Side-chain choices for a minibinder against a DUF469 domain-containing protein

This site on a DUF469 domain-containing protein mixes nonpolar side chains with charged groups and exposed backbone. A binder must cover the greasy parts while compensating any polar group it takes away from water.

Target sequence: MATNRSRRLRKKLHIDEFQELGFSVAWRFPEGTSEEQIDQTVDAFINEVIEPNKLAFDGSGYLVWEGLICKQEIGKCTEEHQATVRSWLEGRGFEDVRISELFDVWWD

Starting 81-residue minibinder: MDVRRIFERLRSGEEVSEEFVEEVKRRFISGFVARVRELLERAEEDEEFGELLYRLLMELRERFGLSGIFAIKVILVLAEQ

Predicted starting complex, target first:
């Protein structure tokens, strides 16, 4: 069955990767925030949080943003990573910051 | 996606460099999770595609130390070019 082959690929990758844990994040800009300010904030998020912690962020939005955070290299995101992301966003004034539980990016 | 073409580009070393990988870190892919899911489903349906995809992921891990998910992001960016 095609399902077994896909599971074999993911299982081989999981064994070779040991485990990849990631989490999702969501936040919202106030109504009327300009595209320039949105871009500047997202760039700062990448430069000040994502890159220094060797994380990867892939997200999208206009006023409402959400995305996946995982590691650039082999390994697991941690609760400290979640806290750092939350702290940075709340420090920027975002009030409804949502952070998921850690999950296995290949199996969950 | 033409996985053979992507593999050749990776092996050449001219288009896939440390600089390119650094650039991908700042790139956003619309619907990334959905794109990943679709890629894995295709690997399930097409044995040759799945084998080539696995080799690509292992090459990226060996050359750049990338996690599997980030390696897929690199592959998807290459496929867009």
């Amino acid at each position: 069955m095609a399902t077994n082959r896909s599971r074999r690929l993911r299982k081989k990758l999981h064994i070779d990767e040991f485990q990849e844990l990631g989490f999702s994040v969501a936040w919202r800009f106030p109504e009327g925030t300009s595209e320039e300010q949105i871009d500047q904030t997202v760039d700062a998020f990448i430069n000040e949080v994502i890159e220094p912690n060797k994380l990867a962020f892939d997200g999208s939005g206009y006023l409402v943003w959400e995305g996946l955070i995982c590691k650039q290299e082999i390994g697991k995101c941690t609760e400290e990573h979640q806290a750092t992301v939350r702290s940075w966003l709340e420090g920027r004034g975002f009030e409804d910051v949502r952070i998921s539980e850690l999950f296995d990016v290949w199996w969950d | 996606m033409d996985v053979r073409r992507i593999f050749e580009r990776l092996r050449s070393g001219e288009e896939v460099s440390e600089e390119f990988v650094e650039e991908v870190k700042r790139r956003f892919i619309s619907g990334f999770v959905a794109r990943v899911r679709e890629l894995l489903e295709r690997a399930e349906e097409d044995e040759e595609f799945g084998e080539l995809l696995y080799r690509l992921l292992m090459e990226l891990r060996e050359r750049f130390g990338l996690s599997g998910i980030f390696a897929i992001k690199v592959i998807l960016v290459l496929a867009e070019q």

All structures here, and all verdicts on whether binding rises, falls or holds, are computed rather than measured. Each variant is made from and compared with the baseline, the best design up to that point.

1. What does p.Leu66Ser do in the binder loop leading into helix 5? Prediction: the mutation is computed to be unfavorable, and the starting design remains the baseline. Leu66 only grazes target Gln72, Glu73 and Ile74, yet the serine variant has no reliable bound arrangement. Such light contacts hardly explain this; perhaps leucine helps hold the binder's own loop in shape.

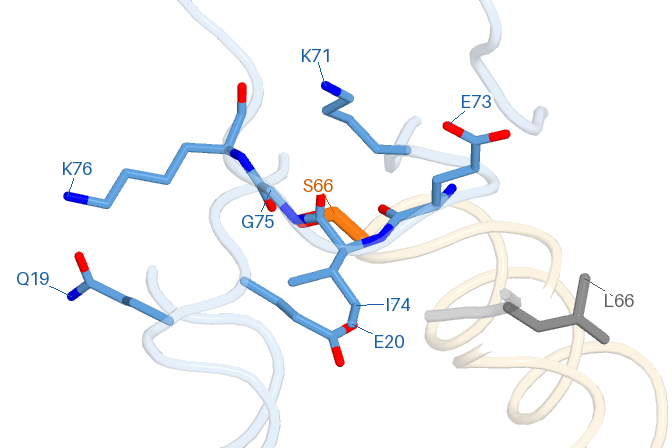
The p.Leu66Ser variant is laid onto the baseline pose, with the old side chain gray, the new one orange and target residues, including Glu73 and Ile74, blue. Only one of the repeated predictions is pictured each time, with dashes for its possible hydrogen bonds; the text follows the consensus of the predictions, so the two can differ.

2. How does p.Val33Arg, in binder helix 3, affect the complex? Prediction: the modelled interface improves, and this variant becomes the baseline. Val33 has no consistent contact with the target. Arg33 lies against target Phe103 and hydrogen-bonds to the backbone of Asp108. Its length probably lets it cross a gap that valine cannot, bringing both packing surface and hydrogen-bond donors.

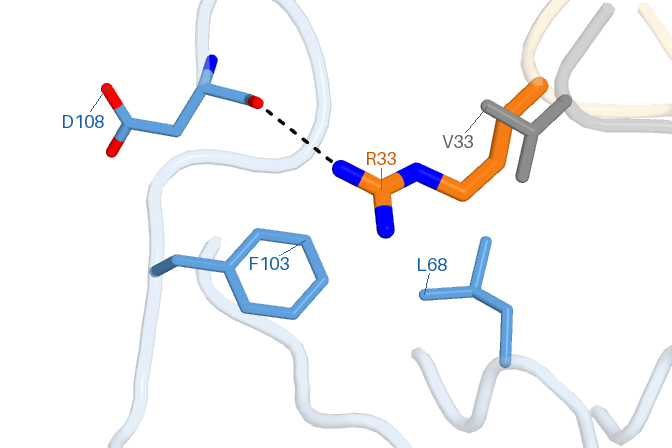
The p.Val33Arg mutation is shown with target Leu68, Phe103 and Asp108.

3. What follows from p.Ile29Pro, in the loop between binder helices 2 and 3? Prediction: it is computed to be highly unfavorable and is not kept. The backbone of Ile29 hydrogen-bonds to target Asp58, whereas the proline variant cannot be placed with confidence. Proline lacks an amide hydrogen and restricts backbone geometry, either of which could disrupt that bond.

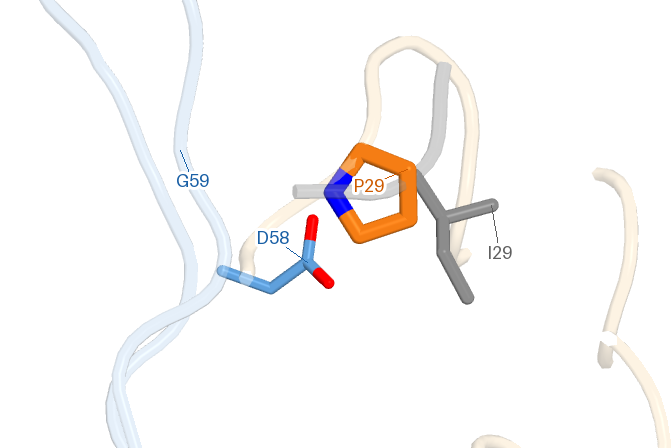
The p.Ile29Pro variant is overlaid on the baseline pose beside target Asp58 and Gly59.

4. What happens when p.Lys25Arg exchanges one positive residue for another in binder helix 2? Prediction: the modelled interface deteriorates, so lysine stays. Both side chains rest against target Gln72 and hydrogen-bond to it, and binder Leu40 even gains contact with target Leu9. The contacts do not account for the decline.

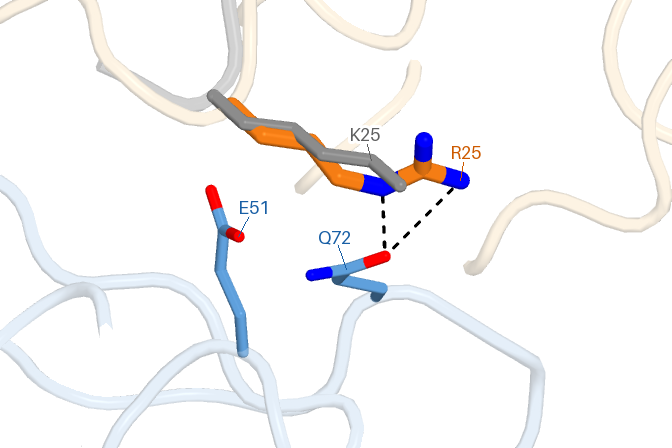
Target Glu51 and Gln72 appear alongside p.Lys25Arg.

5. How does the neighboring position in helix 2 respond to p.Arg26Tyr? Prediction: the mutation is expected to be deleterious, and the baseline stands. Arg26 hydrogen-bonds to target Asn47; tyrosine instead bonds to Glu51 and leans on Ile46. Meanwhile binder Phe28 gains target Ser60 but loses Val42, Ile46 and Phe57. The new ring may make its contacts at the expense of Phe28's hydrophobic packing.

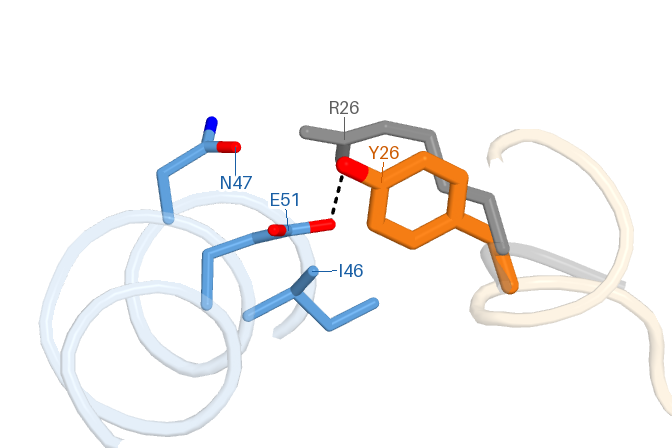
The p.Arg26Tyr mutation is drawn with target Ile46, Asn47 and Glu51.

6. What comes of p.Ile29Met, which puts a flexible hydrophobic residue in the loop before binder helix 3? Prediction: it is computed to be strongly unfavorable, and Ile29 stays. No dependable complex emerges, although methionine could in principle keep the backbone bond to target Asp58. Taken with the proline variant, this suggests that isoleucine's branched shape supports the loop's conformation.

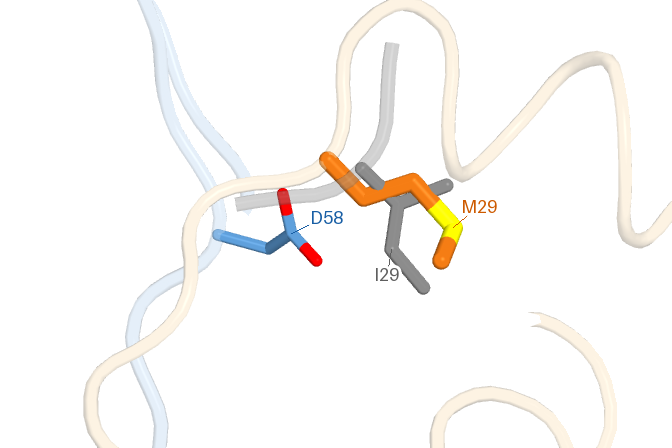
Target Asp58 is shown with p.Ile29Met.

7. What is the effect of reversing a charge in binder helix 3 with p.Glu44Lys? Prediction: the change is expected to be neutral, and the baseline keeps Glu44. In that baseline, glutamate only brushes target Arg5, Ser6 and Leu9, while lysine makes no lasting contact. Neither appears to contribute much directly.

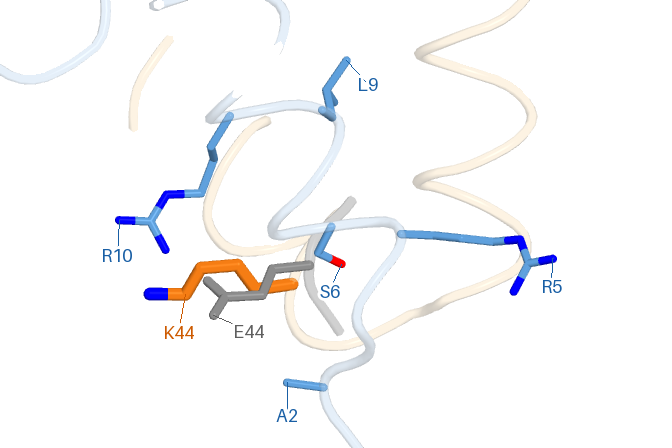
The view of p.Glu44Lys includes target Arg5, Ser6, Leu9 and Arg10.

8. What if p.Glu44Ala shortens the same side chain instead? Prediction: alanine is computed to be unfavorable and is dropped. In place of glutamate's glancing contacts, Ala44 settles against target Leu9, as does binder Leu40. These gains leave the outcome unexplained, though the lysine result hints that a long polar residue of either charge suits this position.

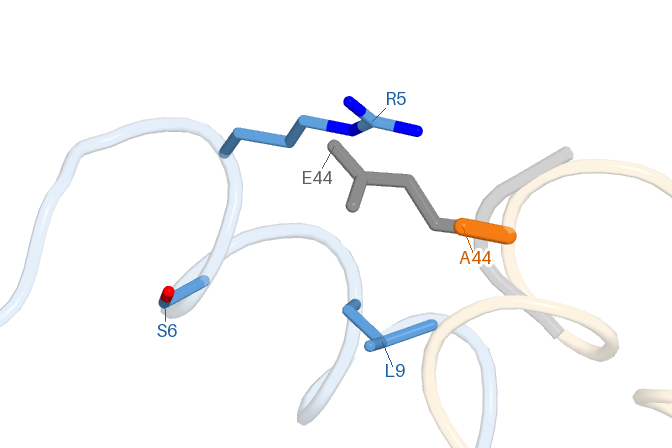
The p.Glu44Ala mutation appears with target Arg5, Ser6 and Leu9.

9. How does the design fare with p.Val36Lys in binder helix 3? Prediction: the mutation is expected to be beneficial, and it joins Arg33 in the baseline. Valine packs against target Trp106, whereas lysine hydrogen-bonds to the backbone of Val105, Trp106 and Asp108. Its ammonium group plausibly suits a cluster of carbonyl oxygens in this loop. Salt bridges also form from binder Arg33, Glu44 and Glu51 to target Asp108, Arg10 and Arg5, respectively, while binder Phe28 loses target Gly59 and Arg33 loses target Phe103.

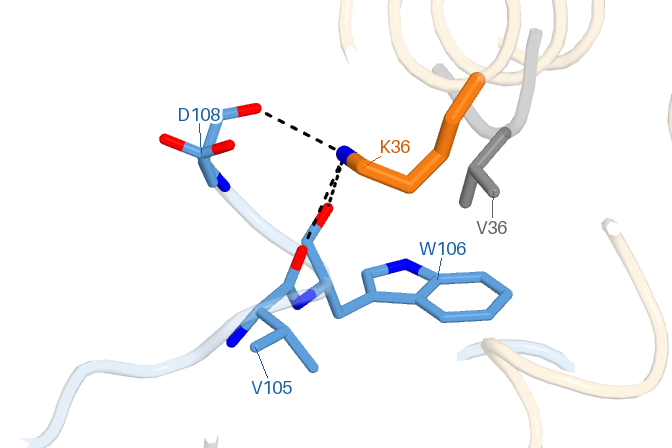
Target Val105, Trp106 and Asp108 are drawn with p.Val36Lys.

10. What does p.Ser67Arg do in the loop just before binder helix 5? Prediction: the modelled interface deteriorates sharply, so serine is retained. Ser67 hydrogen-bonds to the backbone of target Lys71, pairs backbone to backbone with Gln72 and touches Glu73. With arginine, the binder finds no convincing placement. Two loops this close probably leave too little room for it.

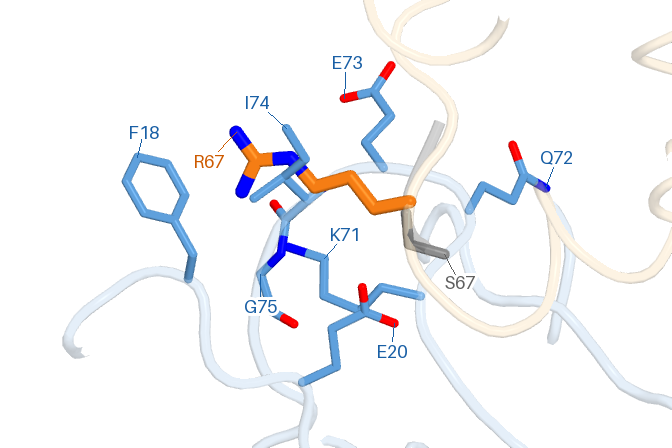
The p.Ser67Arg variant is laid onto the baseline pose near target Lys71, Gln72, Glu73 and Ile74.

11. What results when p.Arg33Ile places a branched hydrocarbon in binder helix 3? Prediction: it is expected to be severely damaging, and Arg33 stays. In the current baseline, arginine lies against target Leu68 and forms a salt bridge with Asp108. The isoleucine variant yields no trustworthy complex, plausibly because it has neither the reach nor the charge for this pairing.

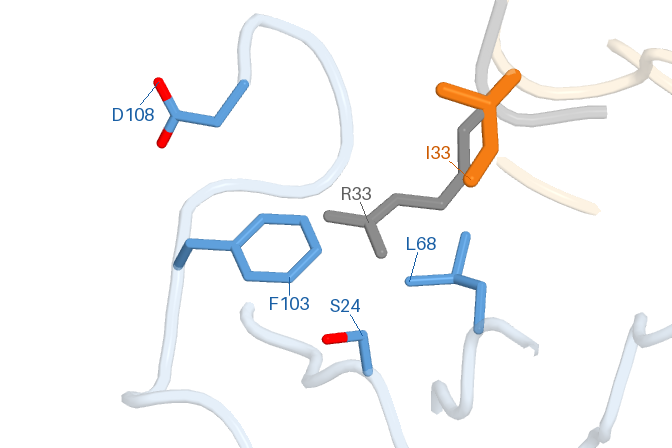
The p.Arg33Ile mutation is shown with target Ser24, Leu68, Phe103 and Asp108.

12. How does p.Lys73Arg, in binder helix 5, compare with the baseline? Prediction: it is computed to be unfavorable and is set aside. Arginine keeps lysine's salt bridge to target Asp58, adding contact with Ala56 and a hydrogen bond to the Phe57 backbone. Binder Arg26 and Arg61 gain salt bridges to target Glu51 and Glu17, respectively. However, binder Ile29 loses its backbone bond to Asp58, and binder Glu47 leaves target Thr3. The bulkier group may disturb the fit along this strand despite the added contacts.

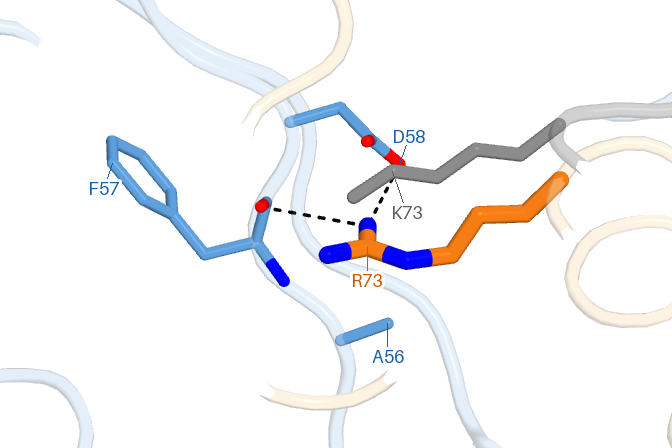
Target Ala56, Phe57 and Asp58 accompany p.Lys73Arg.

13. What happens when p.Phe70Met replaces an aromatic ring in binder helix 5? Prediction: the mutation is expected to be advantageous and enters the baseline. Both residues pack against target Ala56 and Gln72. Binder Phe28 regains target Gly59, and binder Ser67 adds a hydrogen bond to the Gln72 backbone. The salt bridges to target Arg5 and Arg10 disappear, as does binder Tyr54's contact with target Leu9. Flexible methionine may let the nearby loops sit more snugly.

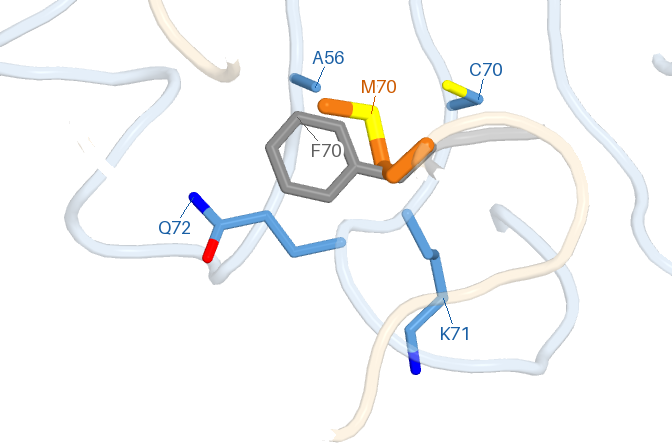
The p.Phe70Met mutation appears with target Ala56, Cys70, Lys71 and Gln72.

14. What does p.Lys73Arg do now that Met70 sits one turn away in the binder helix? Prediction: here it is computed to be strongly unfavorable, and lysine remains. Arginine again preserves the salt bridge to target Asp58 and bonds to the Phe57 backbone, this time also pressing against Asp58. Binder Met70 loses target Ala56, and binder Lys25 loses its hydrogen bond to target Gln72. In both backgrounds, arginine seems to unsettle other binder contacts.

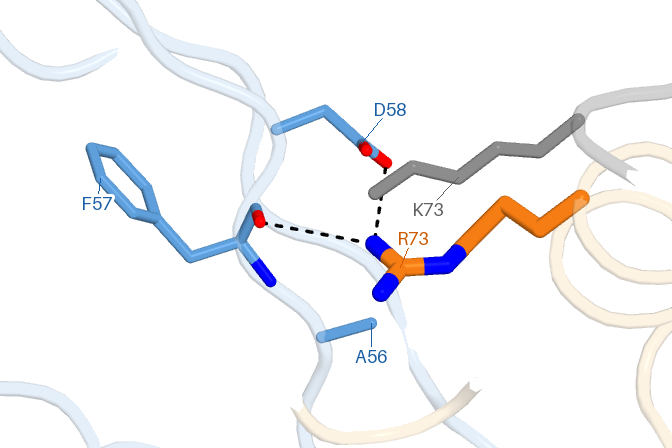
The p.Lys73Arg mutation is drawn beside target Ala56, Phe57 and Asp58.

15. How does p.Ile69Lys play out near the start of binder helix 5? Prediction: it is expected to be highly deleterious, leaving the baseline unchanged. Binder Ile69 nestles against target Cys70, Val105 and Trp106 while its backbone hydrogen-bonds to Glu20. The lysine variant has no well-defined binding mode. Burying a charge among those nonpolar groups is probably costly, even with a glutamate nearby.

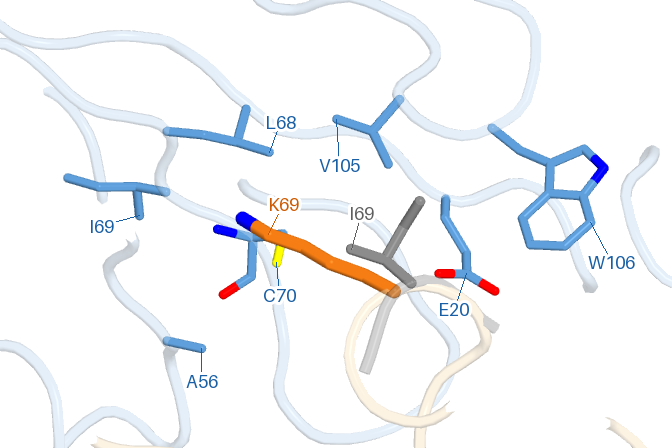
The p.Ile69Lys variant is overlaid on the baseline pose with target Glu20, Cys70, Val105 and Trp106.

16. What comes of enlarging the ring in the loop after binder helix 2 with p.Phe28Trp? Prediction: the modelled interface deteriorates greatly, so Phe28 is kept. Phenylalanine contacts target Val42, Ile46, Phe57, Asp58, Gly59 and Trp65. Tryptophan touches only Gly59 and Ser60, hydrogen-bonding to the Gly59 backbone, and binder Lys25 loses its bond to target Gln72. The larger ring apparently cannot fit the hydrophobic pocket between the target's helix and strands.

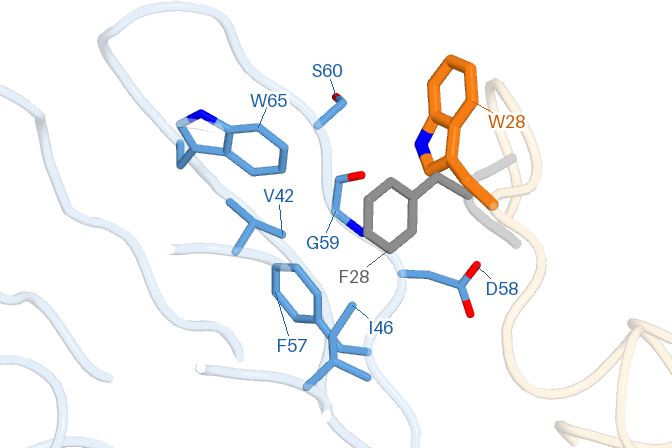
The view of p.Phe28Trp includes target Val42, Ile46, Phe57, Gly59, Ser60 and Trp65.

17. What if p.Arg33Val restores the starting residue at this position in binder helix 3? Prediction: the reversal is computed to be very unfavorable and is not adopted. Arg33 packs against target Leu68 and Phe103 and pairs with the charge of Asp108, whereas valine merely skims Asp108. Binder Lys36 also loses its bond to the Asp108 backbone, suggesting that arginine helps position this target loop for its neighbor.

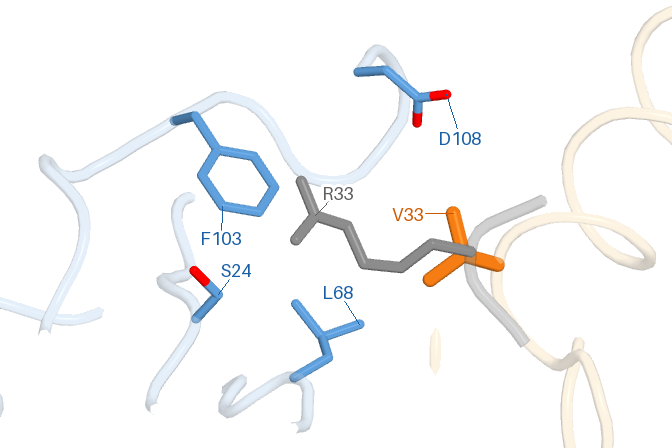
Target Ser24, Leu68, Phe103 and Asp108 are shown with p.Arg33Val.

The best design overall is variant 13, which carries p.Val33Arg, p.Val36Lys and p.Phe70Met. It is predicted to be far better than the starting design, and its interface is modelled with confidence.

Final sequence: MDVRRIFERLRSGEEVSEEFVEEVKRRFISGFRARKRELLERAEEDEEFGELLYRLLMELRERFGLSGIMAIKVILVLAEQ

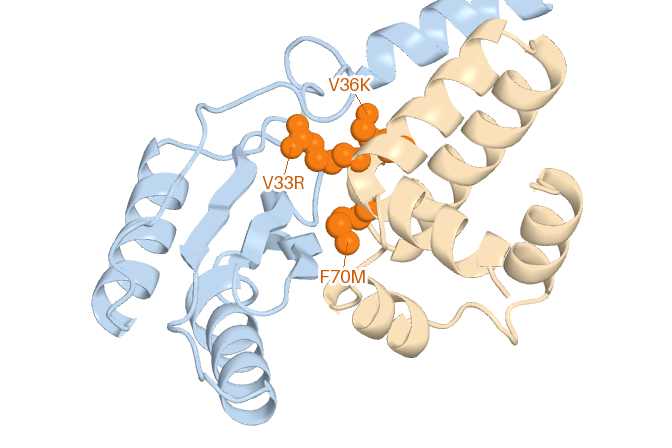
The whole final complex shows the target in pale blue and the binder in pale orange, with side chains that differ from the start as orange spheres.

The predictions favor a binder whose hydrophobic side chains are sized to their sites: Phe28 in the pocket lined by target Val42, Ile46, Phe57 and Trp65, Ile69 against target Cys70, Val105 and Trp106, and Met70 against target Ala56 and Gln72. They also favor long positive residues at particular positions, with Arg33 reaching target Asp108, Lys36 bonding to the backbone of that same loop, and lysine rather than arginine at position 73 meeting target Asp58. Where the binder's loops make backbone hydrogen bonds, they prefer branched Ile29 and small Ser67. Binder Lys25, Arg26 and Leu66 each outrank the one alternative tried, while position 44 accepts glutamate or lysine better than alanine.

They disfavor extra bulk at binder positions 28, 67 and 73, a positive charge at 69, proline or methionine at 29, and short hydrophobic residues at 33 and 36. On this target, a side chain's new contacts need to be weighed against those its neighbors give up.